Designing a minibinder for a fungal GST N-terminal domain-containing protein

A broad, largely nonpolar surface interrupted by charged side chains and exposed backbone poses a chemical problem: a binder must cover the greasy patches without stranding the polar groups among them. The target here, a GST N-terminal domain-containing protein from Ceratobasidiaceae, presented such a surface across several helices and loops.

Target sequence: MAATKENPIIFFDIASKAGPWSPNTWKTRLALIYKRLPYRVEYVSYPDIKPTFERFGVPPTSDKAPQYTLPMIADPSSDPDGKPTFIADSFKIALYLDDKYPSPKYPALFPPGTRALQRVFAERVSSLILPMAPTMLPLVGRPGFLDERGEEYYRRTREARFGKSLEQLAEEGRKSWGQVRES

Starting minibinder, 71 residues: MSLVEYVLERLEEAADDPDRPDKRYLILLYFSYYPAFVRILRFNGDDDPDVVEQARSVLREIEDFIRSFLS

Predicted starting complex, target first:
């Protein structure tokens, strides 16, 4: 039995004061909207993502840091006493939604026989976006963008990873882009 | 028209094209990055022209990939 307005899919997105901002969770938000699926958003502060996965027994999305990332969904069981299906990783979520909620009732995201190809294309798009990370990461970390606990967690973990402050990362990005533009 | 409405129209057009069924997910990927960048930039009030141009350049490269992809 499909999710309903009274018992919707739970879509886990990153808590922020800026509203929905993450491109990775937007992939799932748009998939839910396109397939006309009823959903409710549960916002999770950055430091709570791993505990949330652990509470629901959801394996990490990656073997390498960061291992626990959103989006994640909980698709309710058709049985009143059944447990929800938890799926993480935006691409795996999209595959699950097409399998569980197939066309013609729910518009399909993946034409038959194209899933391997679409994974390759998704990886290509990710590689095109990757150079924006030094520019966008510092903006997410500015005071007031995330919730207070998320802001502290985000700055601490990202600065440790890069070995420099977010402000230094942002300045280096501006200089690199300025040099490319003038060449 | 809102950004979400625009995306839905593009996805529905791709769904109605029997010769290009592979565009649906690619369009979704493109438009997942667009509203995210807009939200991040506008909330911070960042109008640094280098940052805006970098974001625009990346989004255009993805758009060009989608348009030329198996055209």
């Amino acid at each position: 039995m499909a999710a309903t307005k009274e018992n919707p899919i739970i879509f886990f997105d990153i808590a922020s004061k800026a509203g929905p901002w993450s491109p990775n969770t937007w992939k799932t938000r748009l998939a839910l909207i396109y397939k006309r699926l009823p959903y409710r958003v549960e916002y999770v502060s950055y430091p709570d993502i791993k505990p949330t996965f652990e509470r629901f027994g959801v394996p990490p999305t990656s073997d390498k840091a960061p291992q626990y990332t959103l989006p994640m969904i909980a698709d309710p069981s058709s049985d009143p006493d059944g447990k929800p299906t938890f799926i993480a990783d935006s691409f795996k979520i999209a595959l699950y939604l097409d399998d569980k909620y197939p066309s013609p009732k729910y518009p399909a995201l993946f034409p038959p026989g194209t899933r391997a190809l679409q994974r390759v294309f998704a990886e290509r798009v990710s590689s095109l976006i990757l150079p924006m990370a030094p520019t966008m990461l510092p903006l997410v970390g500015r005071p007031g963008f995330l919730d207070e606990r998320g802001e502290e967690y985000y700055r601490r973990t990202r600065e440790a990873r890069f070995g420099k402050s977010l402000e230094q990362l942002a300045e280096e990005g501006r200089k690199s882009w300025g040099q490319v533009r003038e060449s | 028209m809102s950004l979400v409405e625009y995306v839905l129209e593009r996805l529905e057009e791709a769904a109605d094209d029997p010769d290009r069924p592979d565009k649906r997910y690619l369009i979704l990927l493109y438009f997942s990055y667009y509203p995210a960048f807009v939200r991040i930039l506008r909330f911070n009030g960042d109008d640094d022209p280098d940052v805006v141009e970098q974001a625009r350049s990346v989004l255009r490269e993805i758009e060009d990939f989608i348009r030329s992809f198996l055209s």

The binder's second helix ran through the middle of the site, past target Lys27, Trp26, Pro23 and Trp21. Its first helix lay against target Leu30, Ile33 and Tyr34, and its third followed the target surface from Phe121 to Thr135. Every structure and effect described here came from computational prediction, and none was measured.

1. With A36S, L41I and D48E installed, the candidate was predicted to be equivalent to the starting design. Binder Ser36 kept its contact with target Pro23 and added a hydrogen bond to the backbone of target Trp21. Ile41 met target Met136 as leucine had, while Glu48 paired with target Arg142 as well as Arg174. The added polar contacts brought no net benefit, perhaps because they replaced interactions with water, and the mutations were not kept.

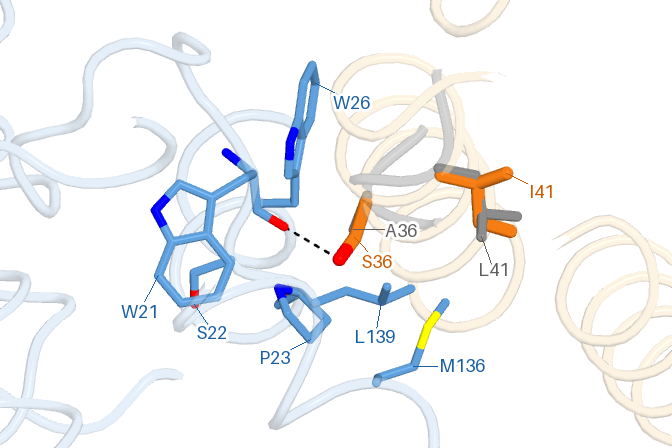
A36S and L41I near target Trp21, Pro23 and Met136, with old side chains in gray, new ones in orange and target residues in blue. In every panel, a dashed line is a polar contact in that particular model; the description keeps to bonds found in a majority of the models.

2. Predicted affinity for the I40V and Q54I candidate went down. Binder Ile40 had nestled among target Trp21, Met136, Leu139, Val140 and Phe145, and the shorter valine no longer reached Val140. In the third helix, Ile54 preserved glutamine's nonpolar contacts but could not hydrogen-bond to target Thr135. Either loss could have been responsible, and the starting design remained the best so far.

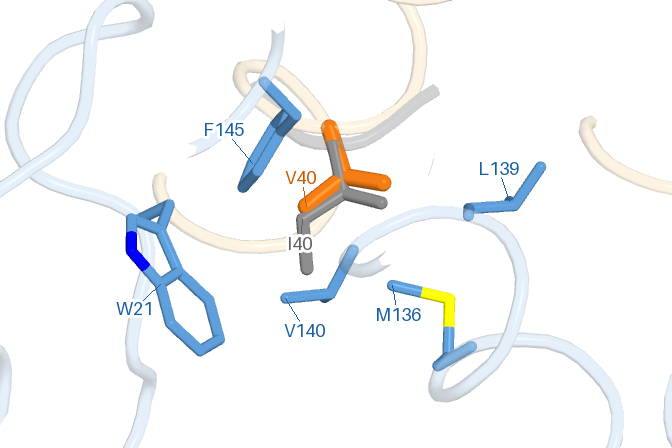
I40V among target Trp21, Met136, Leu139, Val140 and Phe145.

3. The candidate carrying L28I and F69Y came out ahead of the starting design in the prediction. In the central helix, Ile28 stayed against target Lys27 and Leu30 but gave up Ala31. Near the binder's end, Tyr69 rested on target Phe121 as phenylalanine had, and elsewhere binder Pro21 gained contact with target Thr114. These small shifts did not clearly explain the improvement. Both mutations were carried forward.

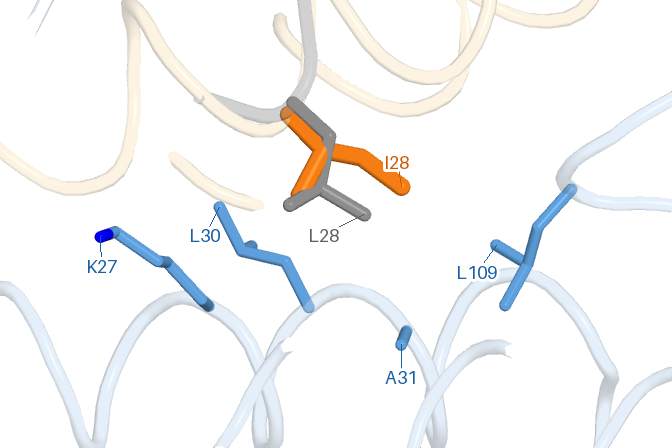
L28I beside target Lys27, Leu30, Ala31 and Leu109.

4. With I28L, F31E and R39Q installed, the binder was expected to be inferior to the best design so far. Leu28 recovered target Ala31, while position 31 only grazed target Leu30 with either side chain. Gln39 retained the hydrogen bond to the backbone of target Ala18 but lost contact with Pro20. Reversing part of the previous gain may have mattered, although no mutation was isolated. The set was dropped.

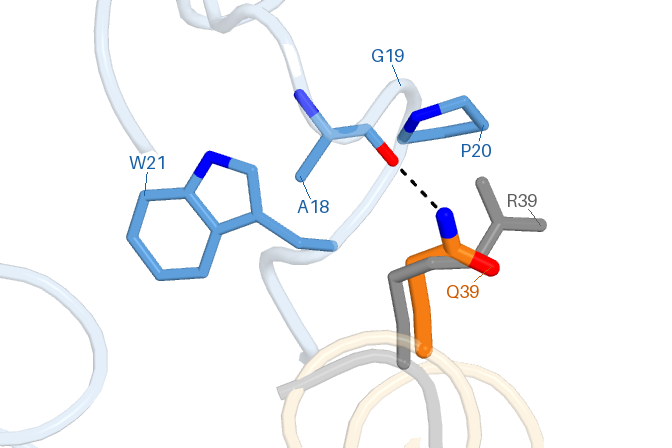
R39Q beside target Ala18, Gly19, Pro20 and Trp21.

5. For V4T with S32A, predicted affinity fell. In the first helix, binder Val4 had leaned on target Ile33, whereas the more polar threonine found no lasting partner. In the central helix, Ala32 still touched target Trp26 and Lys27 but lacked serine's hydrogen bond to the Lys27 backbone. Each mutation removed an interaction, and neither was kept.

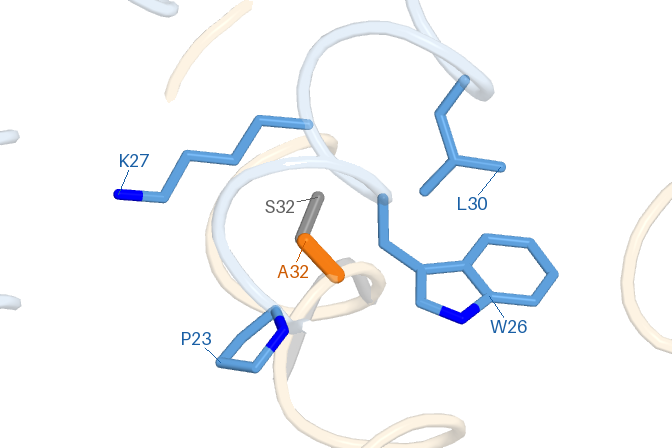
S32A among target Pro23, Trp26, Lys27 and Leu30.

6. The candidate combining S32A and N44L was predicted to finish behind the best design so far. Ala32 again forfeited the bond to target Lys27. At the end of the same helix, Leu44 lost asparagine's bond to the backbone of target Leu139 and gained contact with Arg142. Binder Tyr33 also lost its hydrogen bond to target Lys27. The pair was discarded, and a second setback involving S32A suggested that the serine hydroxyl was useful.

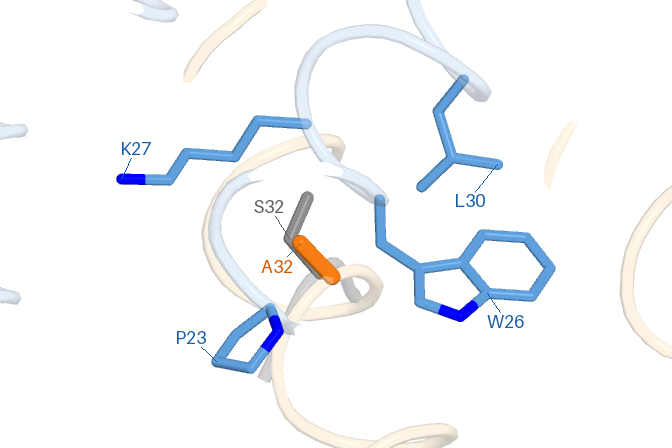
S32A with target Pro23, Trp26, Lys27 and Leu30 drawn around it.

7. With P35S, A36S and R39Q installed, the candidate was modelled as a superior binder. Ser35 stayed against target Trp26, Ser36 hydrogen-bonded to the backbone of target Trp21, and Gln39 kept the bond to target Ala18. Proline lacks the amide hydrogen that a regular helix uses, so its removal may have eased strain in the central helix. The other two mutations had appeared earlier without a gain, which made P35S a plausible but unproven contributor. All three were carried forward.

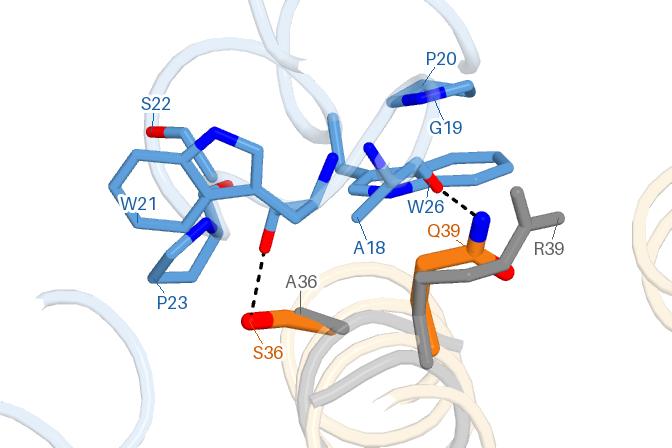
R39Q and A36S near target Ala18, Pro20, Trp21 and Pro23.

8. Predicted affinity for the A15I, D22G and V51P candidate declined. Binder Ile15 lost alanine's marginal contact with target Tyr34, while Gly22 preserved a backbone hydrogen bond to target Gln118. Pro51 touched target Leu139 in addition to Thr135. The contacts offered little explanation, though a flexible glycine in the loop or a proline early in the third helix could have altered the binder's shape. None was retained.

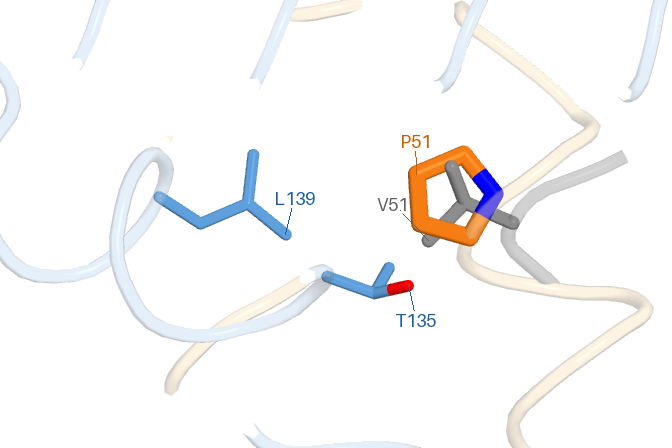
V51P beside target Thr135 and Leu139.

9. The candidate bearing P21A, R24I, F43Y and N44L moved ahead of the best design so far in predicted binding. Ala21 largely withdrew from target Pro111. At the start of the central helix, Ile24 exchanged arginine's hydrogen bonds for nonpolar contact with target Leu109, while staying against Tyr34. At the far end, Tyr43 hydrogen-bonded to the backbone of target Gly144, and Leu44 lay against target Leu139, Arg142 and Phe145. A better fit at both ends of the helix probably helped, and all four mutations were kept. The presence of N44L here also pointed toward S32A as the liability in candidate 6.

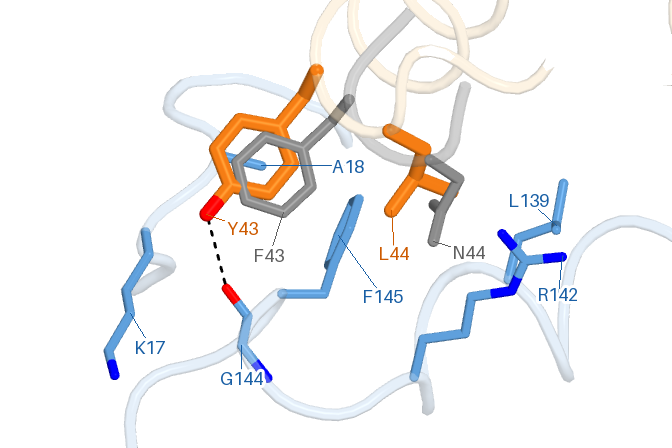
F43Y and N44L near target Lys17, Leu139, Arg142, Gly144 and Phe145.

10. With V4A, D22G and F31E installed, the prediction was for an equivalent binder. Ala4 surrendered most of valine's contact with target Trp26 and Ile33. Gly22 lost target Thr114 but kept the bond to Gln118, which needed only the binder's backbone, and Glu31 remained at the fringe of target Leu30. These positions seemed tolerant, making F31E and D22G less likely causes of the earlier setbacks. The best design so far was unchanged.

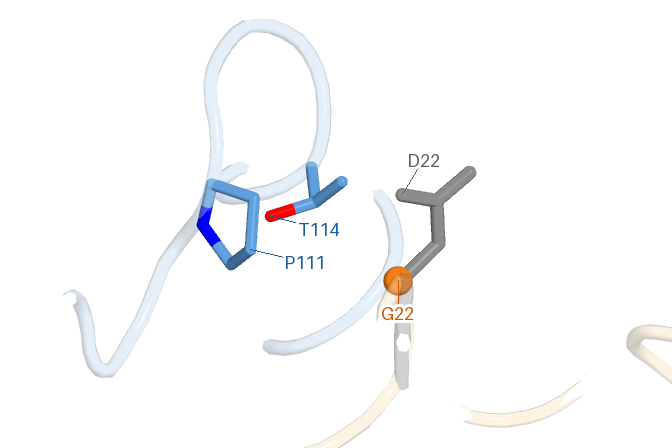
D22G near target Pro111 and Thr114.

11. For I24W, S32L, L44Y and F65N together, predicted affinity dropped steeply. The candidate could not be placed reliably on the target, so only the old contacts offered clues. Larger side chains had replaced binder Ile24 beside target Tyr34, Ser32 beside target Trp26 and Lys27, and Leu44 beside target Leu139. Meanwhile, a small polar amide had replaced binder Phe65, which had covered target Phe121, Arg124, Val125 and Leu128. Crowding and lost nonpolar burial were both plausible, and the set was rejected.

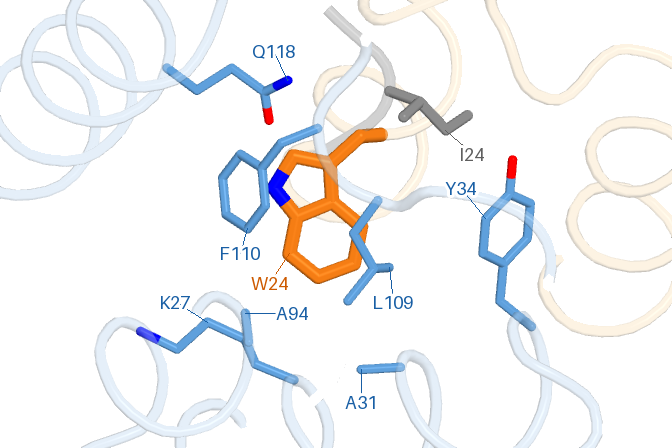
I24W among target Tyr34, Ala94, Leu109, Phe110 and Gln118.

12. The L29P and F65M candidate was computed to fall far behind the best design so far. Binder Leu29 had contacted target Lys27 and Ala122, whereas proline met Val125 and probably distorted the central helix. Met65 merely brushed target Leu128, leaving the patch that phenylalanine had covered. Binder Val4 and Asp22 also lost interactions, suggesting a wider shift in how the helices sat. Neither mutation was kept.

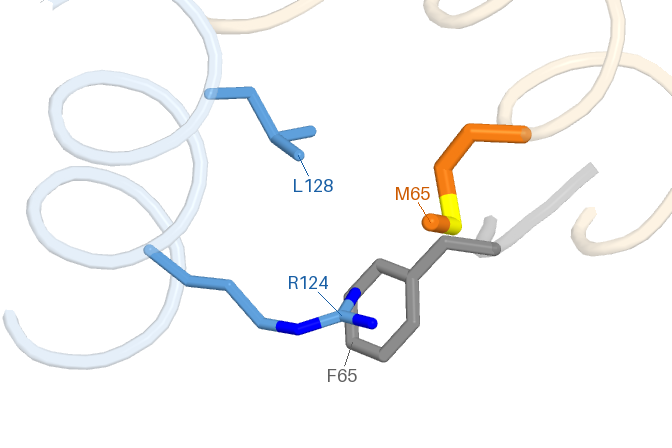
F65M near target Arg124 and Leu128, with the old binder laid onto the new pose.

13. With R20Y and Q39E installed, the candidate was expected to bind about as well as the best design so far. Binder position 20, in a loop, made no persistent target contact with either residue. Glu39 stayed against target Pro20 and Trp21 while its hydrogen bond moved from the backbone of target Ala18 to that of Gly19. This target loop apparently accepted either polar partner, and the mutations were not adopted.

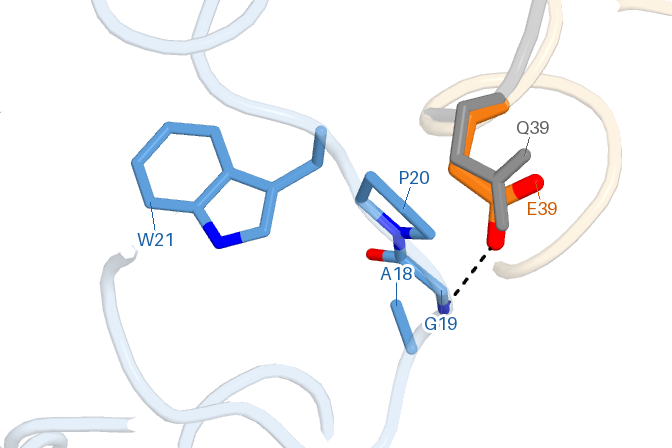
Q39E beside target Ala18, Gly19, Pro20 and Trp21.

14. Predicted affinity for the Y33N and S57D candidate fell sharply, and no dependable bound arrangement emerged. Binder Tyr33 had spanned target Pro23, Lys27, Val125 and Ile129 while hydrogen-bonding to Lys27, a reach that asparagine was unlikely to match. In the third helix, Asp57 put a charge where serine had touched target Trp177. Loss of the central ring seemed the likelier cause, but the two were not separated, and both were discarded.

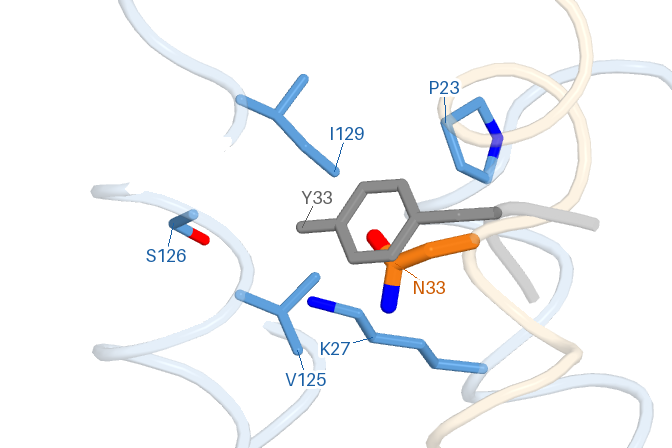
Y33N among target Pro23, Lys27, Val125 and Ile129.

15. The candidate with A21N, F31M, L44H and I62Q trailed the best design so far in the prediction. Asn21 touched target Pro111, Met31 remained peripheral, and His44 kept leucine's neighbors while bonding to the backbone of target Leu139. Gln62, however, lost nearly all of isoleucine's contact with target Val125, Leu128 and Ile129. A polar amide probably suited this aliphatic patch poorly, although the other mutations may have contributed. The set was dropped.

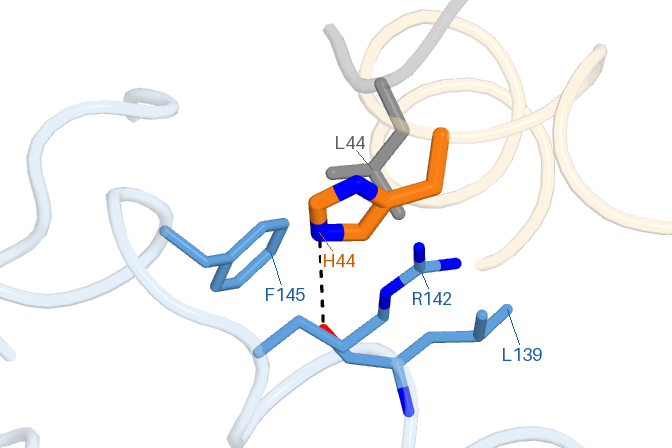
L44H beside target Leu139, Arg142 and Phe145.

16. With S32W and Y69M installed, the binder was predicted to be greatly inferior, and its position on the target became uncertain. Binder Ser32 had sat close enough to hydrogen-bond to the backbone of target Trp26 and Lys27, probably leaving no room for tryptophan, a reading consistent with the S32L candidate. Y69M also removed an aromatic partner for target Phe121. Neither was kept.

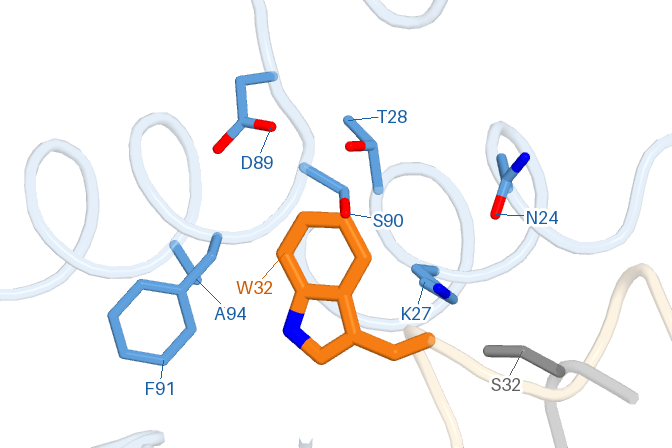
S32W near target Asn24, Lys27, Thr28 and Phe91, with the variant laid onto the earlier design's pose.

The best design overall was candidate 9, whose predicted binding was far better than that of the starting design. It carried P21A, R24I, L28I, P35S, A36S, R39Q, F43Y, N44L and F69Y.

Final sequence: MSLVEYVLERLEEAADDPDRADKIYLIILYFSYYSSFVQILRYLGDDDPDVVEQARSVLREIEDFIRSYLS

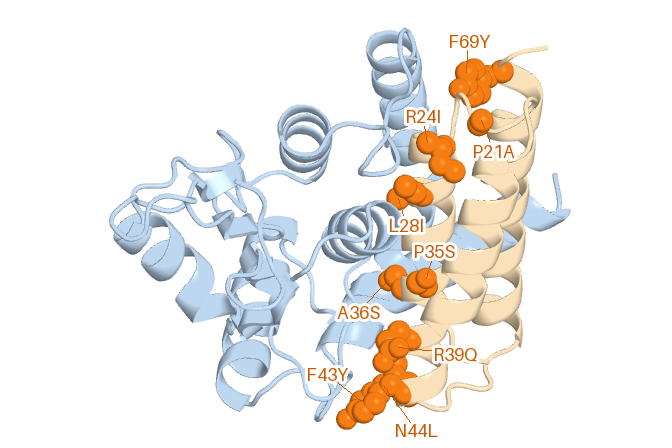
The whole final complex, with the target in pale blue, the binder in pale orange and side chains that differ from the start as orange spheres.

Because mutations came in groups, the preferences of single positions remained inferences. At the binder's center, the predictions favored a small hydrogen-bonding serine at 32, tyrosine at 33 and leucine at 29, all around target Lys27. Toward the ends of that helix they favored nonpolar Ile24, Ile40 and Leu44, with Ser36, a polar residue at 39 and Tyr43 engaging the backbone of the target's loops. On the third helix they favored aliphatic Ile62 and aromatic residues at 65 and 69, covering the target from Phe121 to Ile129. Binder positions 20, 22 and 31 appeared more forgiving, and an extra salt bridge at the rim brought no evident gain. The predictions argued against bulk or loss of the hydroxyl at 32, proline within the central helix, and smaller or more polar replacements at 33, 40, 62 and 65.